Biochemist: A phenylalanine sits on a short strand beside a helical patch of our target, a type II toxin-antitoxin system RelE/ParE family toxin from bacteria. We start from an 83-residue minibinder.

Target sequence: MNHHILFTPQALEDLAQLDTPVAKRIIEKIQWLAEHLDQIQPETLTGAFANLYKLRVGHWRILYTIDAAQSQLTIHVIAHRRNVYKT

Starting binder: DEERLAREAAEEARKARNPEEALRILEEKYRALFRERLEQGEKPSDEEARLFLRFASALLREMGNLSEREKSEIFLAALRLID

Computed backbone of the complex, before any changes:
């Protein structure tokens, strides 16, 4: 089942700041994730962020949440791996 | 140049009332930025595409009346234009 993709305002700004080839790769992986979400075990962040999941694309990390009832995948942050724990 | 894009996006946002007008503004900006390349059958360079996407992001940031769903759909449409 295909989830539809939402971007928060922060995620849109993050995408717009990336080099275009990187942004295209990340979008392709997010689209793949939305199509296959029922078939994978998302990687959670540790600690207090139990409902926040992480997708890895090269050196980039995409933080997202899932609302299964609405078939919704929400992208919150796109950051370089060295900055993930700072946000 | 970045400051100019942000100012232009704010001006265009005042004119747009809905998602369809936002998309029209993006299509017009795309054509204006890339007219010569389109006439030669060329795609935008990566830097030109990045400038366009930054305009799109700034436009959507200024349009507080659009939902996140509407903004997401419009931004994905902007990505398709530069593909």
């Amino acid at each position: 089942m295909n989830h539809h993709i939402l971007f928060t305002p922060q995620a849109l700004e993050d995408l717009a700041q990336l080099d275009t080839p990187v942004a295209k790769r990340i979008i392709e992986k997010i689209q793949w994730l939305a199509e296959h979400l029922d078939q994978i075990q998302p990687e959670t962040l540790t600690g207090a962020f139990a409902n926040l999941y992480k997708l890895r694309v090269g050196h980039w990390r995409i933080l997202y949440t899932i609302d299964a009832a609405q078939s919704q995948l929400t992208i919150h942050v796109i950051a370089h791996r060295r900055n993930v724990y700072k946000t | 140049d970045e400051e100019r894009l942000a100012r232009e996006a704010a001006e265009e946002a005042r004119k747009a009332r809905n998602p369809e007008e936002a998309l029209r503004i993006l299509e017009e900006k795309y054509r204006a930025l890339f007219r010569e390349r389109l006439e030669q059958g060329e795609k935008p360079s990566d830097e030109e595409a990045r400038l366009f996407l930054r305009f799109a992001s700034a436009l959507l940031r200024e349009m507080g009346n659009l939902s996140e769903r509407e903004k997401s759909e419009i931004f994905l449409a902007a990505l398709r234009l530069i593909d």

How do they meet?

Structural biologist: The binder's third helix lies along the target from Glu13 to Pro21. Its fourth covers the target's strand, including that Phe7, and reaches Lys24 and Ile27. Every structure and effect here comes from computation, with nothing measured in a lab. Each variant is compared with the reference, the best design so far.

Biochemist: With glutamine in place of Arg50, how well does the binder bind?

Structural biologist: Far better, the prediction says. Arg50, on the third helix, makes a backbone hydrogen bond with the target's Thr20. Glutamine keeps it and adds hydrogen bonds to the target's backbone at Gln17 and Leu18. A shorter, neutral amide seems to suit that stretch of main chain. This variant becomes the reference.

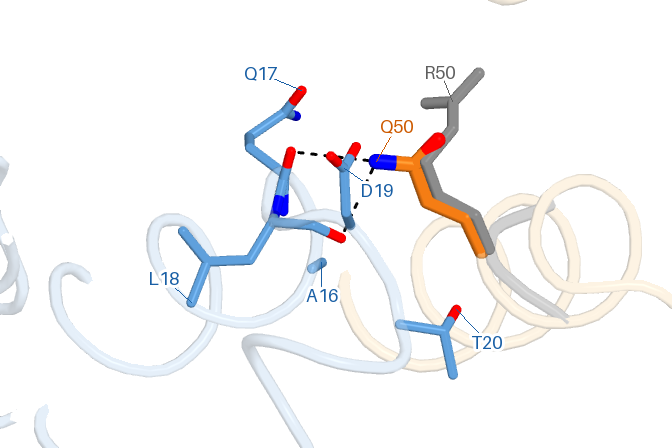
Glutamine in place of Arg50 near target residues Ala16 to Thr20, with the old side chain gray, the new one orange and the target blue. Only one of the repeated predictions is pictured each time, with dashes for its possible hydrogen bonds; the discussion ignores those that don't recur across predictions.

Biochemist: How does predicted affinity change with proline in place of Asp46?

Structural biologist: It falls sharply. Asp46, also on the third helix, rests against the target's Thr20 and Pro21. Proline keeps the backbone hydrogen bond to Thr20 but loses that packing, and new contacts elsewhere, from binder Leu76 and Asp83, don't compensate. The site may need a small polar side chain, so Asp46 stays.

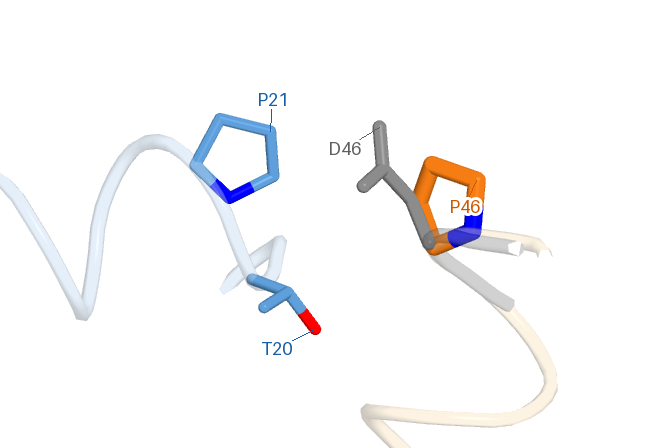
Proline in place of Asp46, beside the target's Thr20 and Pro21.

Biochemist: True or false: lysine in place of Glu47 costs some binding.

Structural biologist: True, binding is predicted to drop. Neither side chain at this third-helix position has a lasting contact with the target, so the contacts don't explain it. The reference is unchanged.

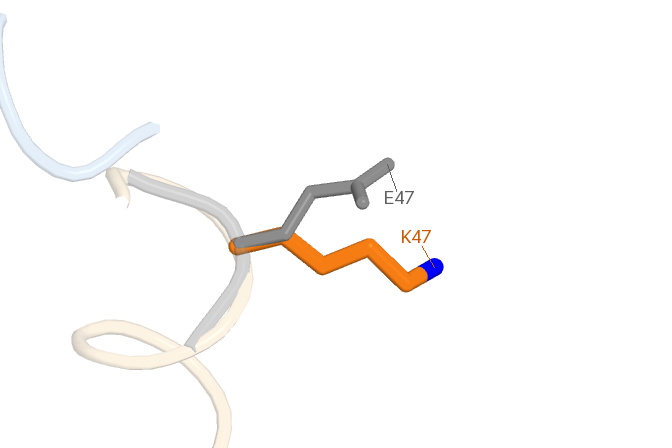
Lysine in place of Glu47, with no target residue near enough to draw.

Biochemist: Do valine in place of Glu68 and leucine in place of Ser72 together make a gain-of-binding variant?

Structural biologist: No, the predicted loss is large, and the binder can't be placed reliably. Both positions are on the fourth helix. Glu68 only grazes the target from Leu6 to Pro9, while Ser72 sits against the target's Leu6 and hydrogen-bonds to its Phe7 backbone. Leucine is bulkier and lacks the hydroxyl, which may matter, but the mutations can't be separated. Neither is kept.

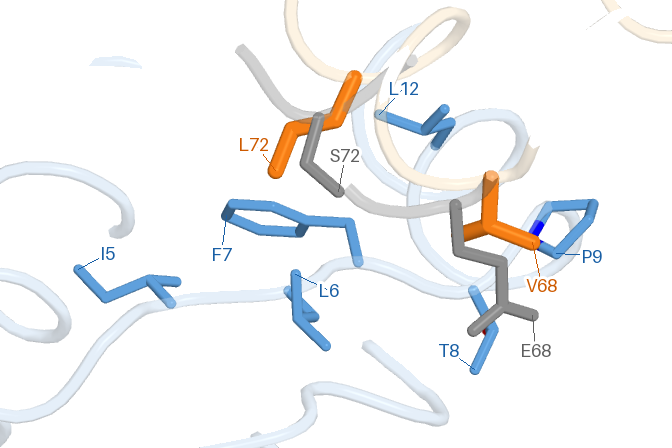
Leucine in place of Ser72 and valine in place of Glu68, near target residues Ile5 to Pro9 and Leu12.

Biochemist: Will leucine in place of Asp46 let the binder engage more strongly?

Structural biologist: No, much less strongly in the prediction, which gives no dependable arrangement to inspect. Like proline, leucine removes the carboxylate beside the target's Thr20 and Pro21. I infer that nonpolar bulk is a poor substitute there, and we keep aspartate.

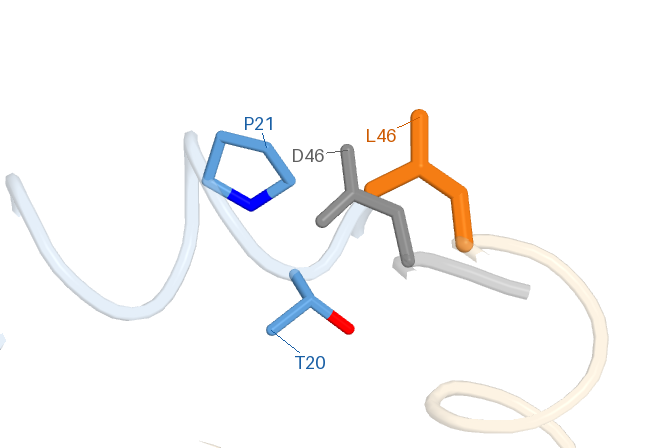
Leucine in place of Asp46, with the target's Thr20 and Pro21.

Biochemist: Does glutamine in place of Arg54, with aspartate in place of Leu60, reduce the hold on the target?

Structural biologist: Yes, the modelled hold is greatly reduced, and the binder's position becomes uncertain. On the third helix, Arg54 lies against the target's Ala16 and Leu60 brushes its Leu12. Shortening the first could cost packing, and charging the second could disturb a nonpolar spot. Either might be responsible, and both are dropped.

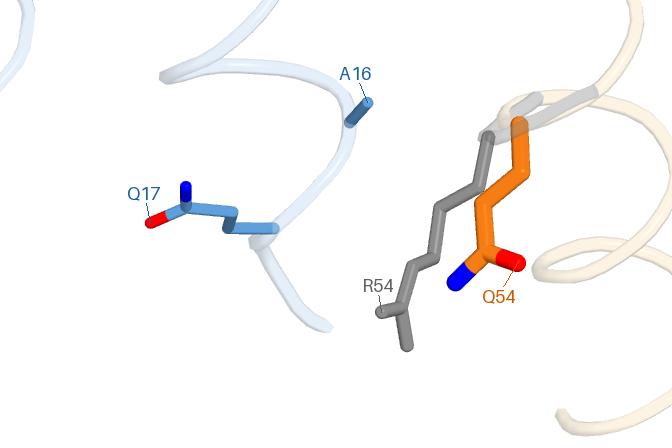
Glutamine in place of Arg54, near the target's Ala16 and Gln17.

Biochemist: How well does it bind with phenylalanine in place of Leu79?

Structural biologist: Probably better than before. Leu79, late in the fourth helix, touches the target's Ile27, and the ring reaches both Ile27 and Lys24. Binder Ile82 loses its contact with Lys24, and binder Asp83 comes close to the like-charged Glu28 of the target, but the broader nonpolar surface apparently outweighs that. This is the new reference.

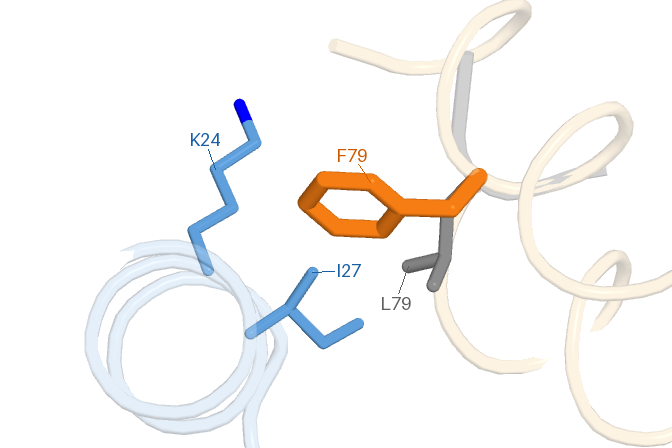
Phenylalanine in place of Leu79, beside the target's Lys24 and Ile27.

Biochemist: What does tyrosine in place of Leu76 do to predicted affinity?

Structural biologist: It falls. Leu76, on the fourth helix, nestles against the target's Phe7. Tyrosine instead touches and hydrogen-bonds to the target's Gln31, while binder Ser72 loses its packing against the target's Leu6. A longer, polar-tipped side chain seems a poor trade for that hydrophobic fit, so leucine stays.

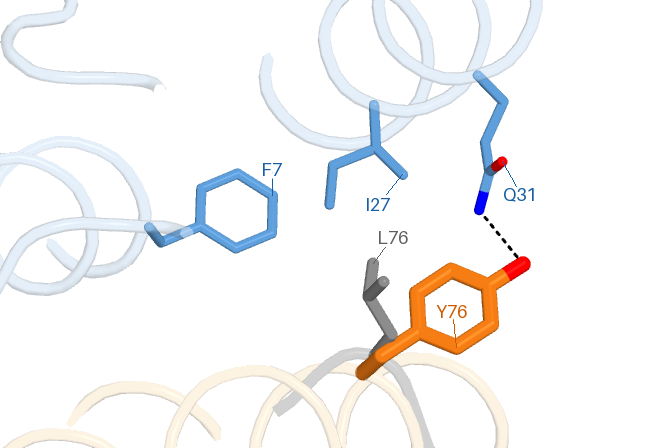
Tyrosine in place of Leu76, among the target's Phe7, Ile27 and Gln31.

Biochemist: True or false: glutamine in place of Glu68 costs binding.

Structural biologist: False; predicted binding is retained. The glutamate only skims the target's strand, and glutamine settles against Leu6 there without a clear benefit. The charge looks dispensable, but the reference stands.

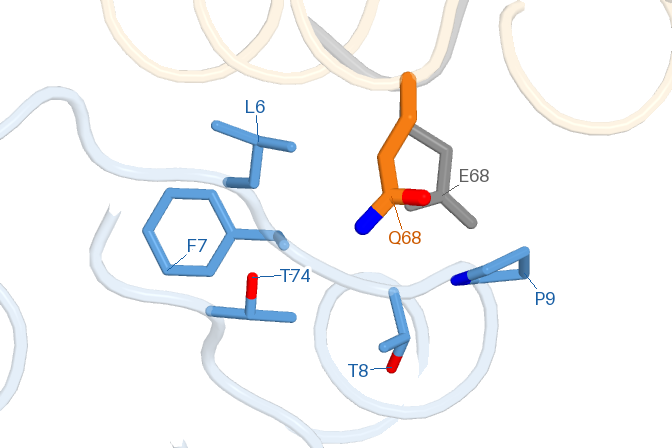
Glutamine in place of Glu68, near target residues Leu6 to Pro9 and Thr74.

Biochemist: Should alanine in place of Glu3 count as a gain of binding?

Structural biologist: No, it is predicted to be neutral. This position is on the binder's first helix, and neither residue makes a persistent contact with the target. We don't carry it forward.

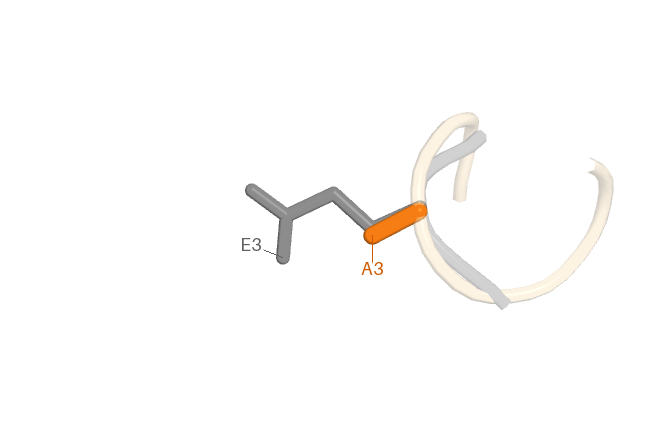
Alanine in place of Glu3, with no target residue within drawing range.

Biochemist: Will alanine in place of Arg69 make it engage more strongly?

Structural biologist: No, about as strongly, by prediction. Arg69, on the fourth helix, hydrogen-bonds to the target's His4 and lies across His4 and Leu6. Alanine keeps just a faint touch on Leu6, so those contacts apparently add little. Arginine remains in the reference.

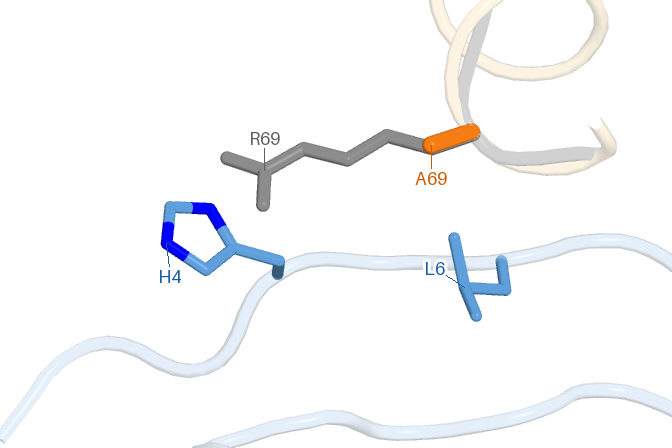
Alanine in place of Arg69, near the target's His4 and Leu6.

Biochemist: Does leucine in place of Phe75 weaken the hold?

Structural biologist: No, the computed hold is about the same. From the fourth helix, Phe75 contacts the target's Leu12 and Leu15, whereas leucine contacts Phe7 and Leu12. Other contacts shift too. Binder Asp46 gains a salt bridge to the target's Lys24, and binder Leu53 and Lys71 pick up packing. Meanwhile binder Ala49 and Gln50 let go of the target's Thr20, and Gln50 also of Gln17. The exchanges seem to balance, and Phe75 stays.

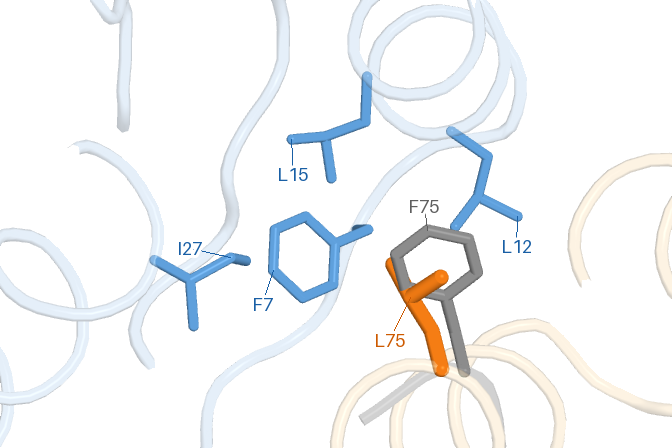
Leucine in place of Phe75, among the target's Phe7, Leu12, Leu15 and Ile27.

Biochemist: And how well does it bind with glutamate in place of Arg69?

Structural biologist: Probably about as well as before. Glutamate loses the contacts with the target's His4 but still leans on its Leu6. As with alanine, this edge of the interface appears tolerant, even of reversed charge. The reference doesn't change.

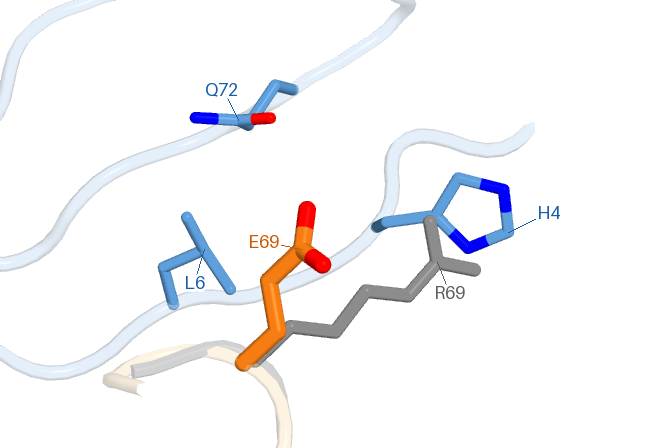
Glutamate in place of Arg69, near the target's His4, Leu6 and Gln72.

Biochemist: Describe the change in predicted affinity with arginine in place of Leu76.

Structural biologist: It falls steeply, and no trustworthy complex emerges. A long, charged side chain replaces the leucine that meets the target's Phe7. Together with the tyrosine result, that suggests this spot prefers something compact and nonpolar. We keep Leu76.

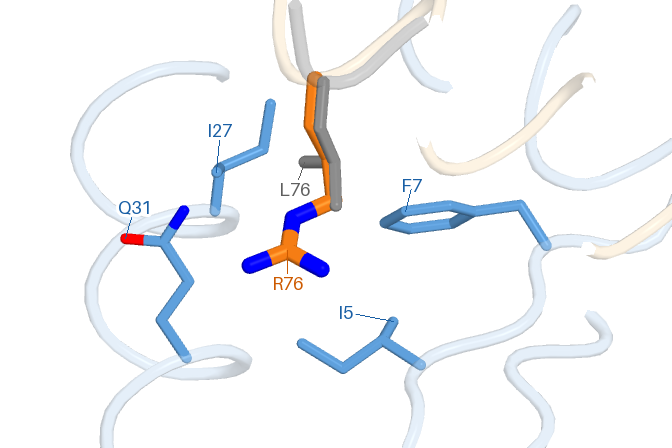
Arginine in place of Leu76, with the target's Ile5, Phe7, Ile27 and Gln31.

Biochemist: True or false: lysine in place of Glu47, combined with valine in place of Ser57, costs binding.

Structural biologist: False; it is predicted to gain binding. Position 47 still makes no stable contact. Ser57, on the third helix, hardly reaches the target's Leu12, Glu13 and Ala16, while valine sits snugly against them. Binder Phe75 also adds contacts with the target's Phe7 and Ile27. Lysine alone was unfavorable on an earlier reference, so valine filling a shallow nonpolar gap is the likelier cause, though it isn't tested by itself. Both mutations enter the reference.

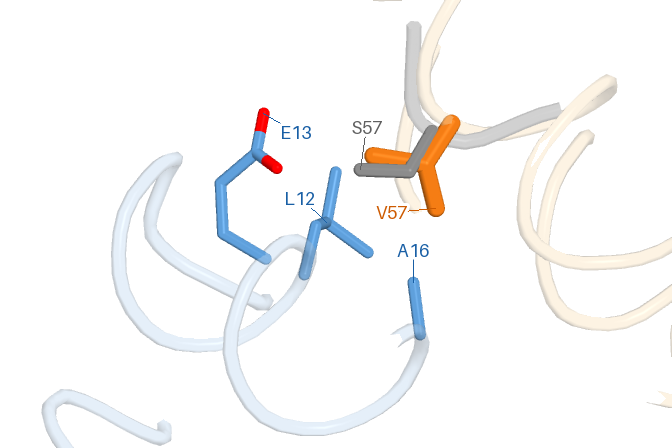
Valine in place of Ser57, beside the target's Leu12, Glu13 and Ala16.

Biochemist: On this reference, is glutamate in place of Arg69 a gain-of-binding variant?

Structural biologist: No, predicted binding is neutral again. Here arginine hydrogen-bonds to the target's Gln72, and glutamate bonds to its His4 instead. Both lie against the target's His4 and Leu6, and binder Glu73 now touches His4 as well. The swap seems to be an even one, and it isn't adopted.

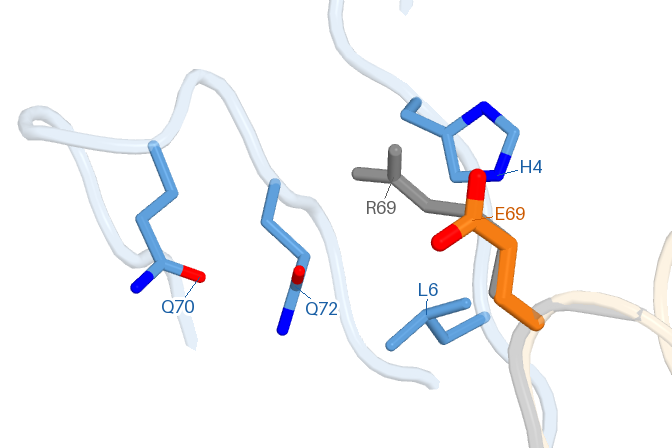
Glutamate in place of Arg69, near the target's His4, Leu6, Gln70 and Gln72.

Biochemist: Will tyrosine in place of Phe79 give stronger engagement?

Structural biologist: No, it is expected to be about as strong. The ring still covers the target's Lys24 and Ile27, and the hydroxyl adds a hydrogen bond to its Glu28. Such a bond may do little more than replace one to water. Phenylalanine stays.

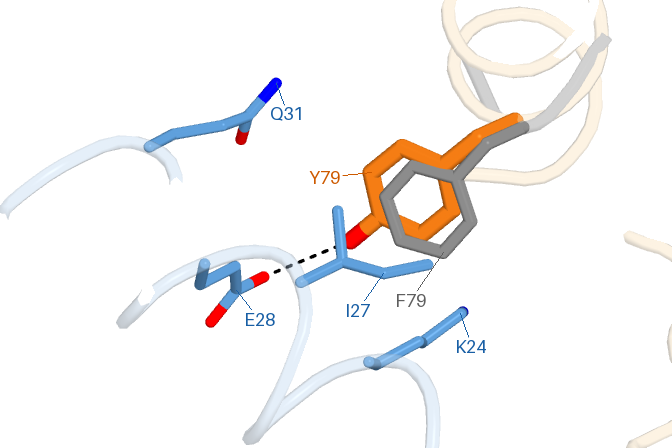
Tyrosine in place of Phe79, with the target's Lys24, Ile27, Glu28 and Gln31.

Biochemist: Does valine in place of Asp46, with glutamate in place of Ser72, reduce the hold?

Structural biologist: Yes, the predicted hold is far weaker, with no reliable placement of the binder. Valine removes the aspartate beside the target's Thr20 and Pro21, and glutamate puts a larger, charged group where serine bonds to the target's Phe7 backbone. Both positions figure in earlier losses, so I can't assign this to either one. Neither mutation is kept.

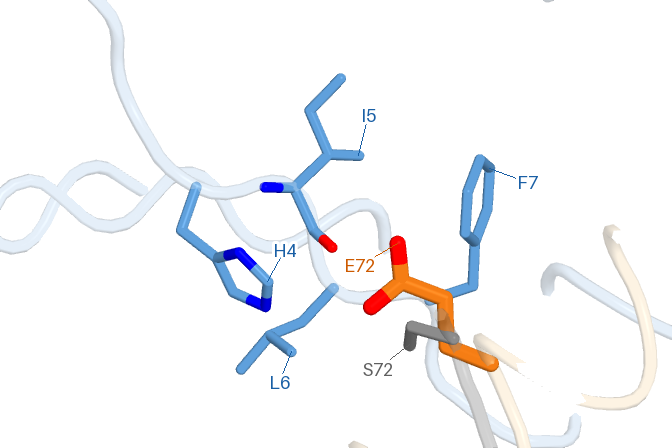
Glutamate in place of Ser72, near the target's His4, Ile5, Leu6 and Phe7.

Biochemist: Which design comes out best overall?

Structural biologist: The one carrying Lys47, Gln50, Val57 and Phe79. It is predicted to bind far better than the start, and its interface is modelled with confidence.

Final binder: DEERLAREAAEEARKARNPEEALRILEEKYRALFRERLEQGEKPSDKEAQLFLRFAVALLREMGNLSEREKSEIFLAAFRLID

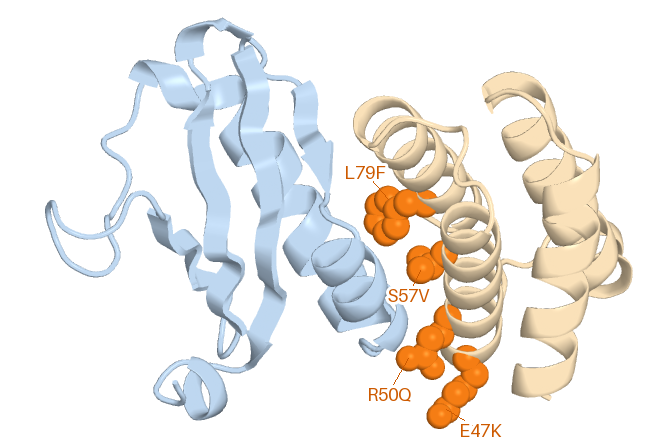
The whole final complex, with the target pale blue, the binder pale orange and side chains that differ from the start as orange spheres.

Biochemist: So what does this target want from a binder?

Structural biologist: The predictions favor a hydrophobic center with well-placed polar groups around it. On the binder's fourth helix, that means leucine at 76 against the target's Phe7, phenylalanine or leucine at 75 by its Leu12, and an aromatic ring at 79 over its Lys24 and Ile27. On the third helix, they favor aspartate at 46 beside the target's Thr20 and Pro21, glutamine at 50 to bond with its backbone, and probably valine at 57 against its Leu12 and Ala16.

Binder Ser72, Arg54 and Leu60 look worth preserving, though they change only in paired mutations. The salt bridge from binder Arg61 to the target's Glu13 is present in both the starting and final designs, but its value is untested. Binder positions 3 and 69 appear forgiving, and 68 accepts glutamine. The predictions argue against nonpolar replacements at 46, against long polar or charged side chains at 76, and against assuming that an extra hydrogen bond at the rim will tighten binding.